Substitutions in a minibinder for a molybdopterin synthase subunit

The target was the molybdopterin synthase sulfur carrier subunit from Euwallacea.

Target sequence: MVVKVKLLLFARARELAGKSVDTLILPDALSCHNLLEIIVKQYSLQQIKSNILISVNQDLCHIEDHLSLSEGDEVAIIPPLSGG

Starting binder: DEEELEDFIEYLEHVLRILENAKSNEDKEKIIKKLAEAFAEFEDSDDEEYQNMSKTLVYVLEVVKNEDDEEQEELFAYLIDQLEAFIEELKELQ

Computed backbone of the complex, before any changes:
Amino acid sequence: MVVKVKLLLFARARELAGKSVDTLILPDALSCHNLLEIIVKQYSLQQIKSNILISVNQDLCHIEDHLSLSEGDEVAIIPPLSGG
Amino acid sequence: DEEELEDFIEYLEHVLRILENAKSNEDKEKIIKKLAEAFAEFEDSDDEEYQNMSKTLVYVLEVVKNEDDEEQEELFAYLIDQLEAFIEELKELQ
């Protein structure tokens, strides 16, 4: 099953993606690792991949976590703030 | 730039909420490190509030890394309060 989530991109992630907000269709069950891989690929974030934290509904996502997503969930990409 | 200020405010608010929800020192360390990186360029700033926040974040990060339990809870609460106040001041500039 798939759900639509709100994606927030800040700072360097916003610059690389060319947008600050998007709607993303995701499997309703996936690992945080797979979530990171999908977002990095779709928004061309390879440059900052190792320095990104991901939150789901304001909870930090750990690489090994298994996520159960619902329609309207909020995913935030927390990159390095400066362009380095 | 109003757009950059708004983005920074939203970033800080989001990160503050994640920090408030953090359960482990490992998570607190990751989040505080991100905040410290965000404020790093202001370490030599003429703006005392930015400079003080940068120094505070670096200090709290060192305490959390060393897992000194007795100081952590009070210092963590202090950091949360300072971040909330800082964010509110930024909102007044909009």

All structures and effects on binding were computed, not measured, and may be mistaken.

Round 1. The binder substitutions E3R and E10A, both in helix 1, left predicted binding about unchanged and were not kept. E3 had formed a salt bridge with target R14, which R3 only grazed, suggesting that this bridge mattered little. Position 10 stayed at the fringe of target F10.

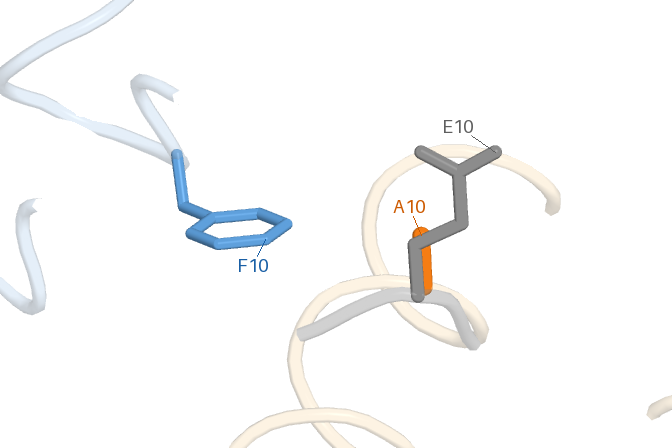
E10A beside target F10, with the old side chain gray, the new one orange and the target blue. Each close-up shows one of several predicted models, with close polar atoms joined by dashes; a bond that most other predictions lack is treated as absent in the text.

Round 2. Y11I with K30R scored level with the parent sequence, which was retained. Y11 had rested on target F10 and I78, whereas I11 met F10, P79 and L81. In helix 2, R30 settled against target L53, which K30 had only brushed. These rearrangements brought no evident net gain.

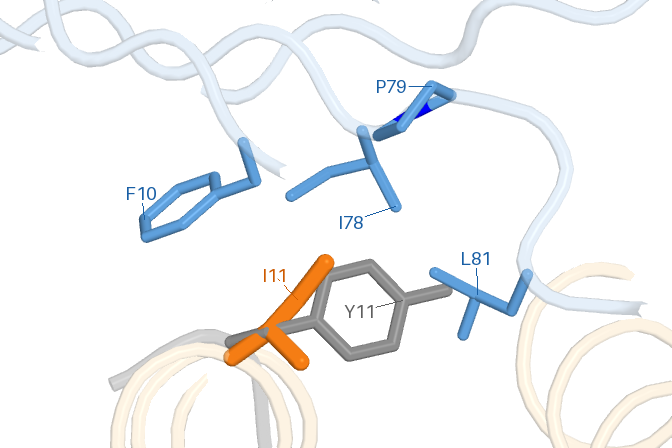
Y11I among target F10, I78, P79 and L81.

Round 3. E4R and K30W were predicted to weaken binding greatly. The variant could not be placed reliably. E4 had hardly reached target R14, and K30 had only skirted target L53, L60 and H62, so the old contacts did not explain so large a loss.

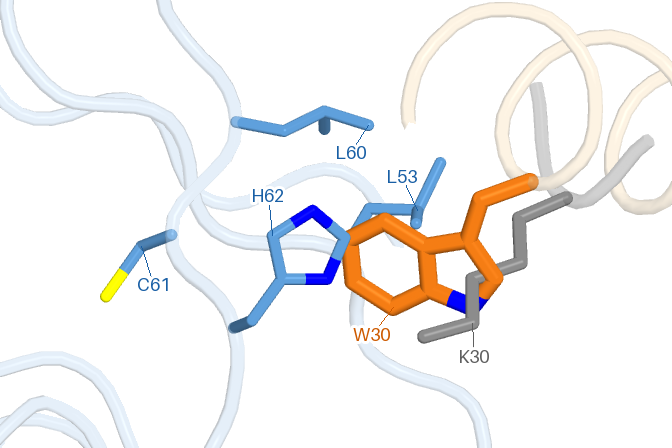
K30W with target L53, L60, C61 and H62.

Round 4. F8W plus N21K scored far below the parent sequence. F8 had leaned on target L81, and N21 had hydrogen-bonded to the backbone of target Q58. A bulkier ring or the loss of that short amide could have been responsible, but no dependable complex emerged.

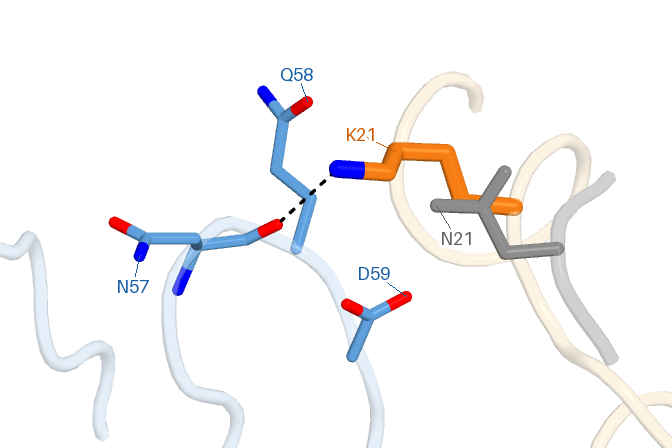
N21K near target N57, Q58 and D59.

Round 5. D7Q and A38L were expected to reduce affinity. D7 had made a salt bridge with target R14 and a hydrogen bond to the backbone of target A11. Neutral Q7 lost both, though it hydrogen-bonded to R14. L38 touched target L81 as alanine had. The cost may have come from lost charge, added bulk or both.

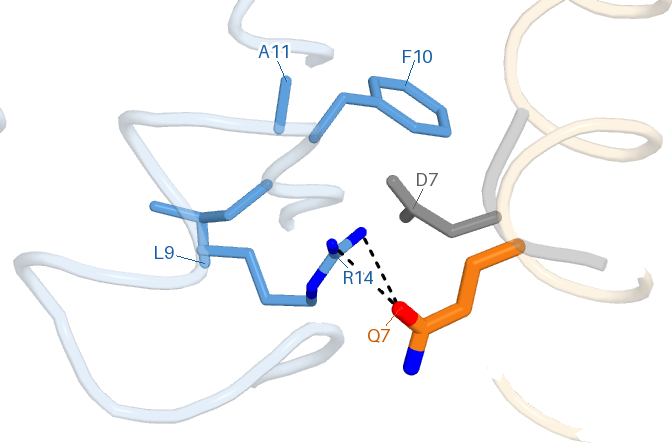
D7Q with target L9, F10, A11 and R14.

Round 6. With H14W and I18H, predicted binding weakened sharply. H14 had lain against target F10 and A76 and hydrogen-bonded to S55, while I18 had nestled among target S55, Q58, L60 and I78. The variant's placement was uncertain. A larger ring at 14 or a polar one at 18 plausibly fitted these strands poorly.

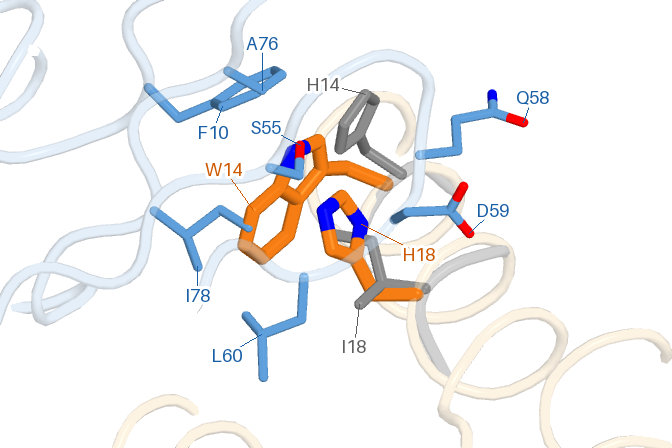
H14W and I18H, overlaid on the earlier pose, with target F10, S55, Q58, L60, A76 and I78.

Round 7. D7E and Y11M scored above the parent sequence and were carried forward. E7 kept the salt bridge to target R14 but not the bond to target A11. M11 stayed on target F10 and exchanged I78 for L81, which binder F8 released. Binder K34 gained a hydrogen bond to the backbone of target P79. Flexible methionine may have suited this nonpolar patch, although similar shifts had brought no gain in round 2, and neither substitution was tested alone.

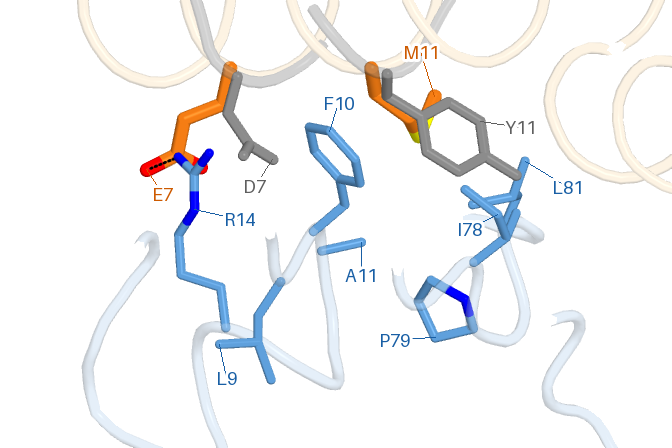
D7E and Y11M with target F10, A11, R14, I78, P79 and L81.

Round 8. E10Y with K34F was predicted to weaken binding. Y10 made fuller contact with target F10, and F34 lay against target L53, I78, P79 and P80. However, phenylalanine could not reproduce lysine's hydrogen bonds to the backbone of target N51 and P79, a loss that probably outweighed the new packing.

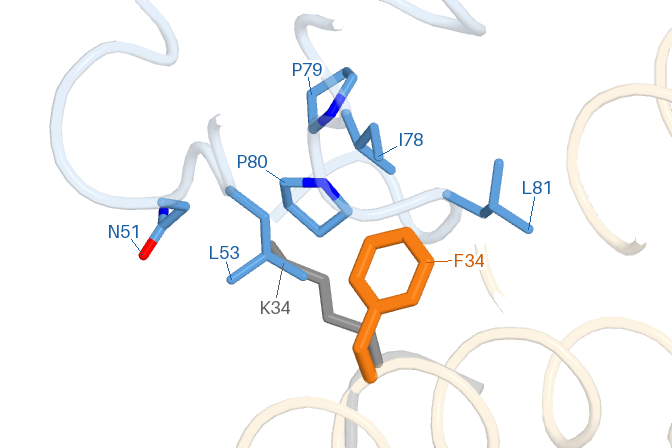
K34F among target N51, L53, I78, P79, P80 and L81.

Round 9. E10D and E37H scored below the parent sequence. Before and after, position 10 only skimmed target F10, as position 37 did target S82. Binder N21 even gained a hydrogen bond to target D59, so the contacts left the decline unexplained.

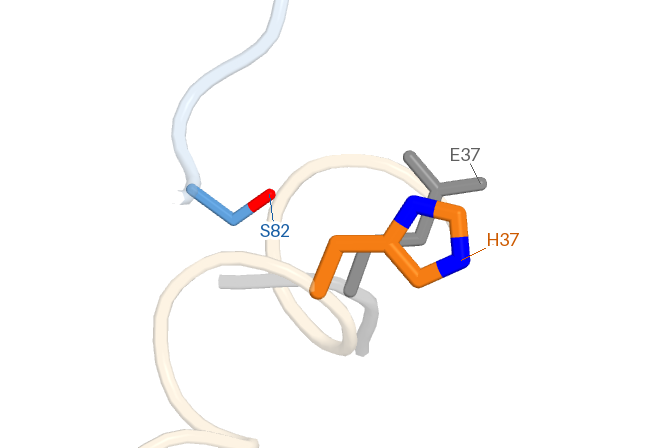
E37H beside target S82.

Round 10. E37L and A38I lowered the expected affinity. L37 lost a faint contact with target S82, while I38 remained on target L81. Binder E10 and E41 gained packing, but I18 left target I78 and K34 lost its bond to target P79. A branched side chain at 38 may have nudged the helices out of place.

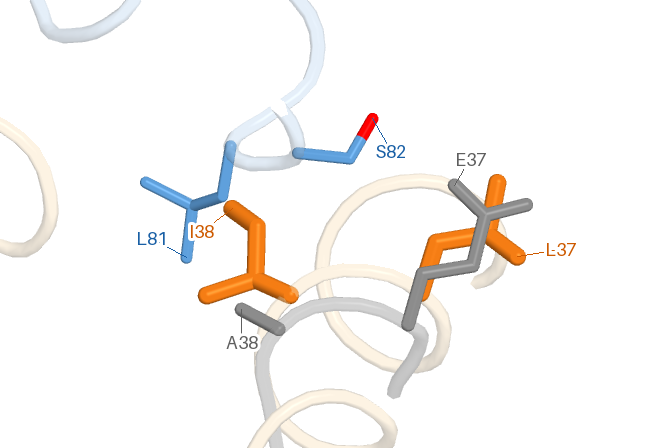
A38I and E37L with target L81 and S82.

Round 11. R17K, paired with the loop substitution K23F, scored far below the parent sequence. The binder adopted a different orientation, in which K17 lacked arginine's contact with target Q58. Position 23 had no lasting contact in either design, and the cause of the shift was unclear.

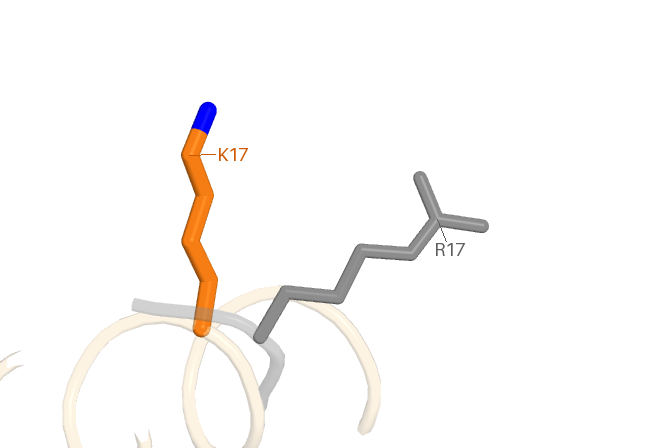
R17K, with the earlier binder superimposed on the variant's pose.

Round 12. H14M and E41P were predicted to strengthen binding, and both entered the parent sequence. M14 covered target F10 and A76 as histidine had, and a flexible, nonpolar chain plausibly matched them better. P41 gave up glutamate's slight contact with target G83 and G84. Removing that charge or altering helix 2 could also have contributed.

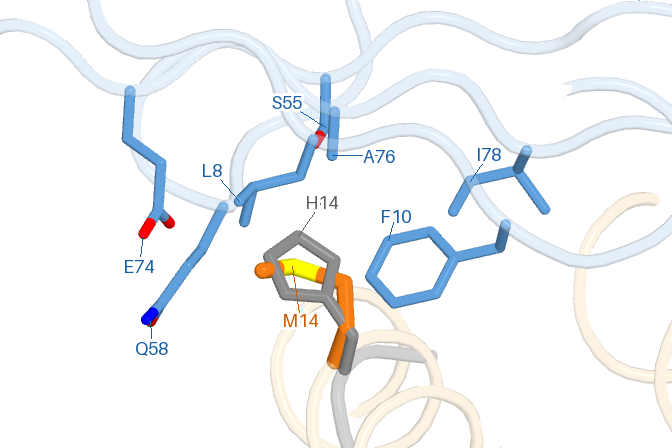
H14M with target L8, F10, S55, Q58, E74, A76 and I78.

Round 13. E10A and I31L were expected to enhance affinity and were adopted. A10 remained marginal to target F10, and L31 rested on target L60 as isoleucine had. E10A had brought no gain alongside E3R in round 1, which hinted that leucine's shape helped, though the partners and backgrounds differed.

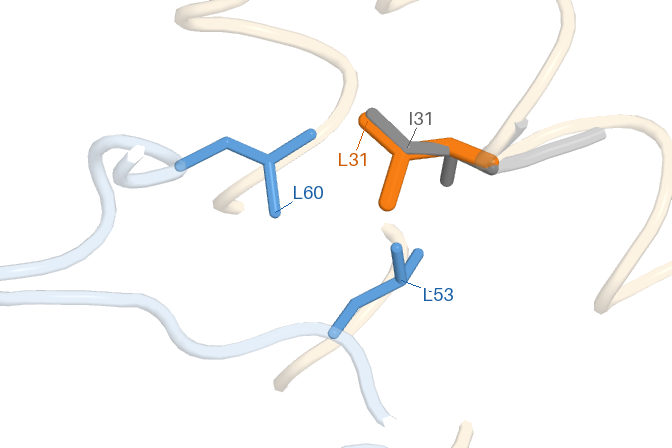
I31L near target L53 and L60.

Round 14. A38L and D47N scored below the parent sequence. Position 38 still touched target L81, and loop position 47 stayed off the target. Every variant with a larger residue at 38 had now fared worse, suggesting limited room there, though each had carried a second substitution.

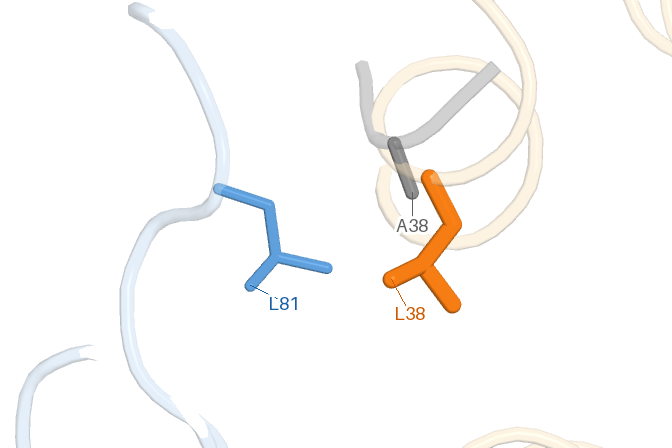
A38L beside target L81.

Round 15. For K30Y with E37G, the prediction was weaker binding. Y30 added target L60 to lysine's contact with L53, and binder M11 and M14 reached target I78. Yet binder I18 lost its packing with target I78, D27 its packing with target H62, and K34 its bond to target N51. The ring may have displaced its neighbors, or glycine may have loosened helix 2.

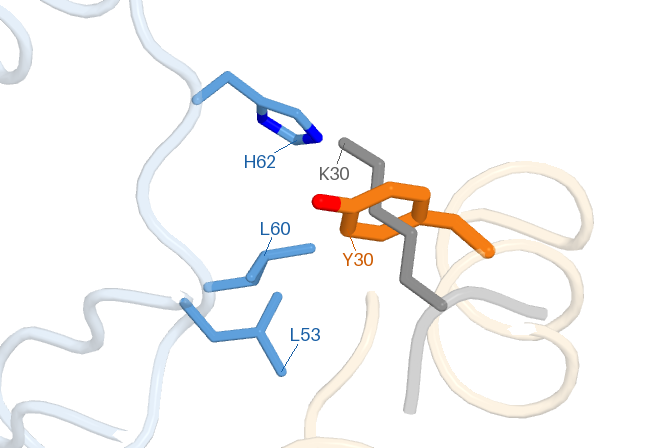
K30Y with target L53, L60 and H62.

Round 16. R17K and E29A made no appreciable difference to expected affinity and were not adopted. K17 lay on target Q58 as arginine had, and position 29 remained out of contact. Lysine was thus tolerated at 17, pointing to K23F, or the combination, as the trouble in round 11.

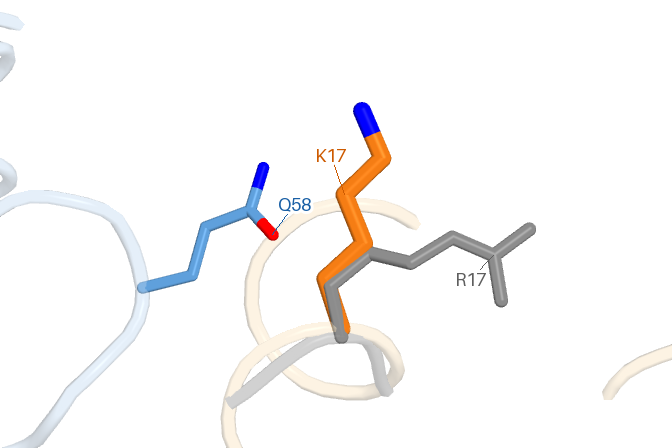
R17K beside target Q58.

Round 17. I18L and D27P were expected to reduce affinity severely. No reliable binding position was found. I18 had spanned target S55, Q58, L60 and I78, while D27 had touched target L60 and hydrogen-bonded to H62. Proline could not supply that bond, and leucine's different branching may also have fitted poorly.

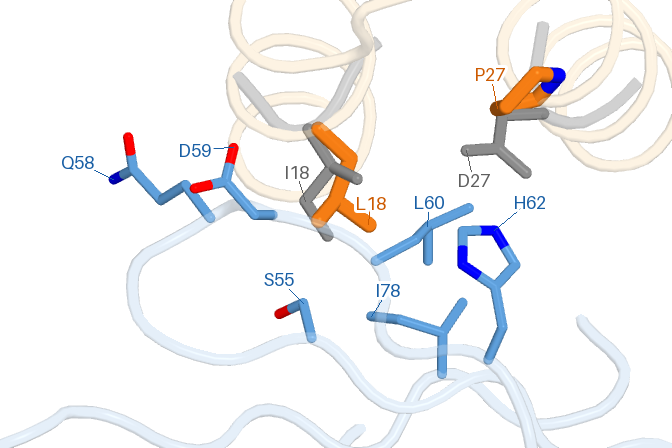
I18L and D27P, overlaid on the earlier pose, with target S55, Q58, L60, H62 and I78.

Round 18. A10G with M14D scored far below the parent sequence. The binder shifted, and neither new residue held a contact. Aspartate probably resisted burial against target F10 and A76, where methionine had sat, and glycine may have destabilized helix 1.

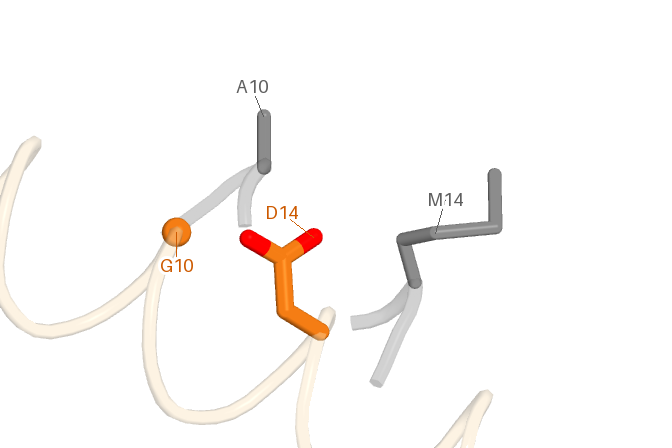
M14D and A10G, with the earlier binder superimposed on the variant's pose.

Round 19. M11F and K34Y were predicted to weaken binding. F11 kept methionine's contacts with target F10 and L81. Y34 hydrogen-bonded to the backbone of target P79 but not N51, and binder V15 and I18 both came away from target I78. As in round 8, a ring seemed a poor replacement for lysine.

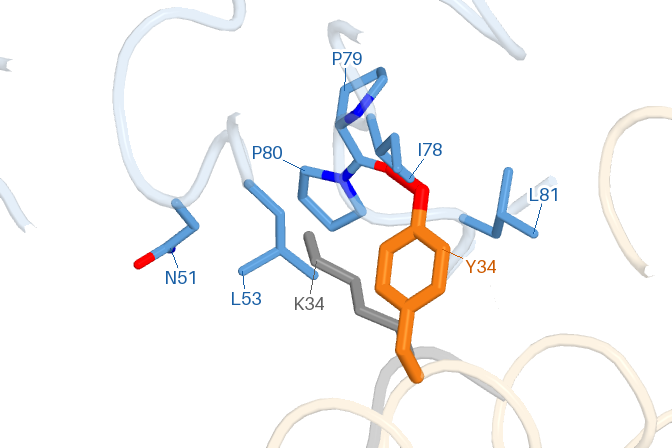
K34Y among target N51, L53, I78, P79, P80 and L81.

The best design came from round 13. It carried D7E, E10A, Y11M, H14M, I31L and E41P, and scored far above the starting binder, with a confidently modelled interface.

Final binder: DEEELEEFIAMLEMVLRILENAKSNEDKEKLIKKLAEAFAPFEDSDDEEYQNMSKTLVYVLEVVKNEDDEEQEELFAYLIDQLEAFIEELKELQ

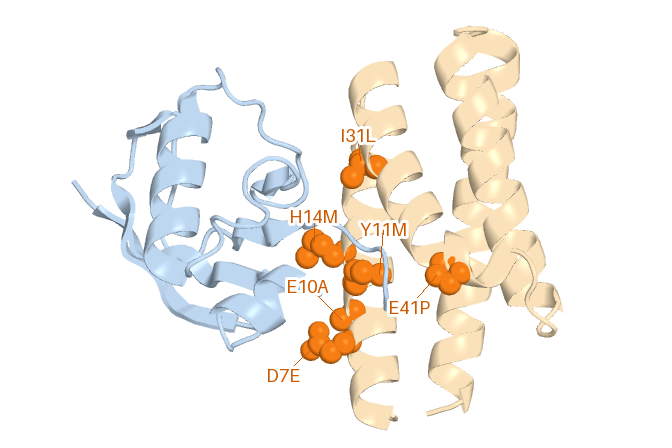
The final complex, with the target pale blue, the binder pale orange and side chains that differ from the start as orange spheres.

Overall, the predictions favored a nonpolar center with polar anchors around it, though paired substitutions left individual contributions uncertain. On binder helix 1, flexible methionines at 11 and 14 covered target F10, A76 and L81, V15 met target I78, and I18 reached target I78 and L60. On helix 2, the favored design placed leucine at 31 against target L60 and a small alanine at 38 against target L81. The binder's anchors were an acid at 7 for target R14, N21 for the backbone of target Q58, D27 for target H62, and lysine at 34 for the backbone of target N51 and P79. Position 17 accepted arginine or lysine.

The predictions disfavored variants with aromatic rings at binder positions 30 or 34, extra bulk at 38, aspartate or tryptophan at 14, glycine within the helices, or a replacement for I18 or E37. Added contacts tended not to pay when they came with the loss of K34's backbone bonds or I18's hold on target I78.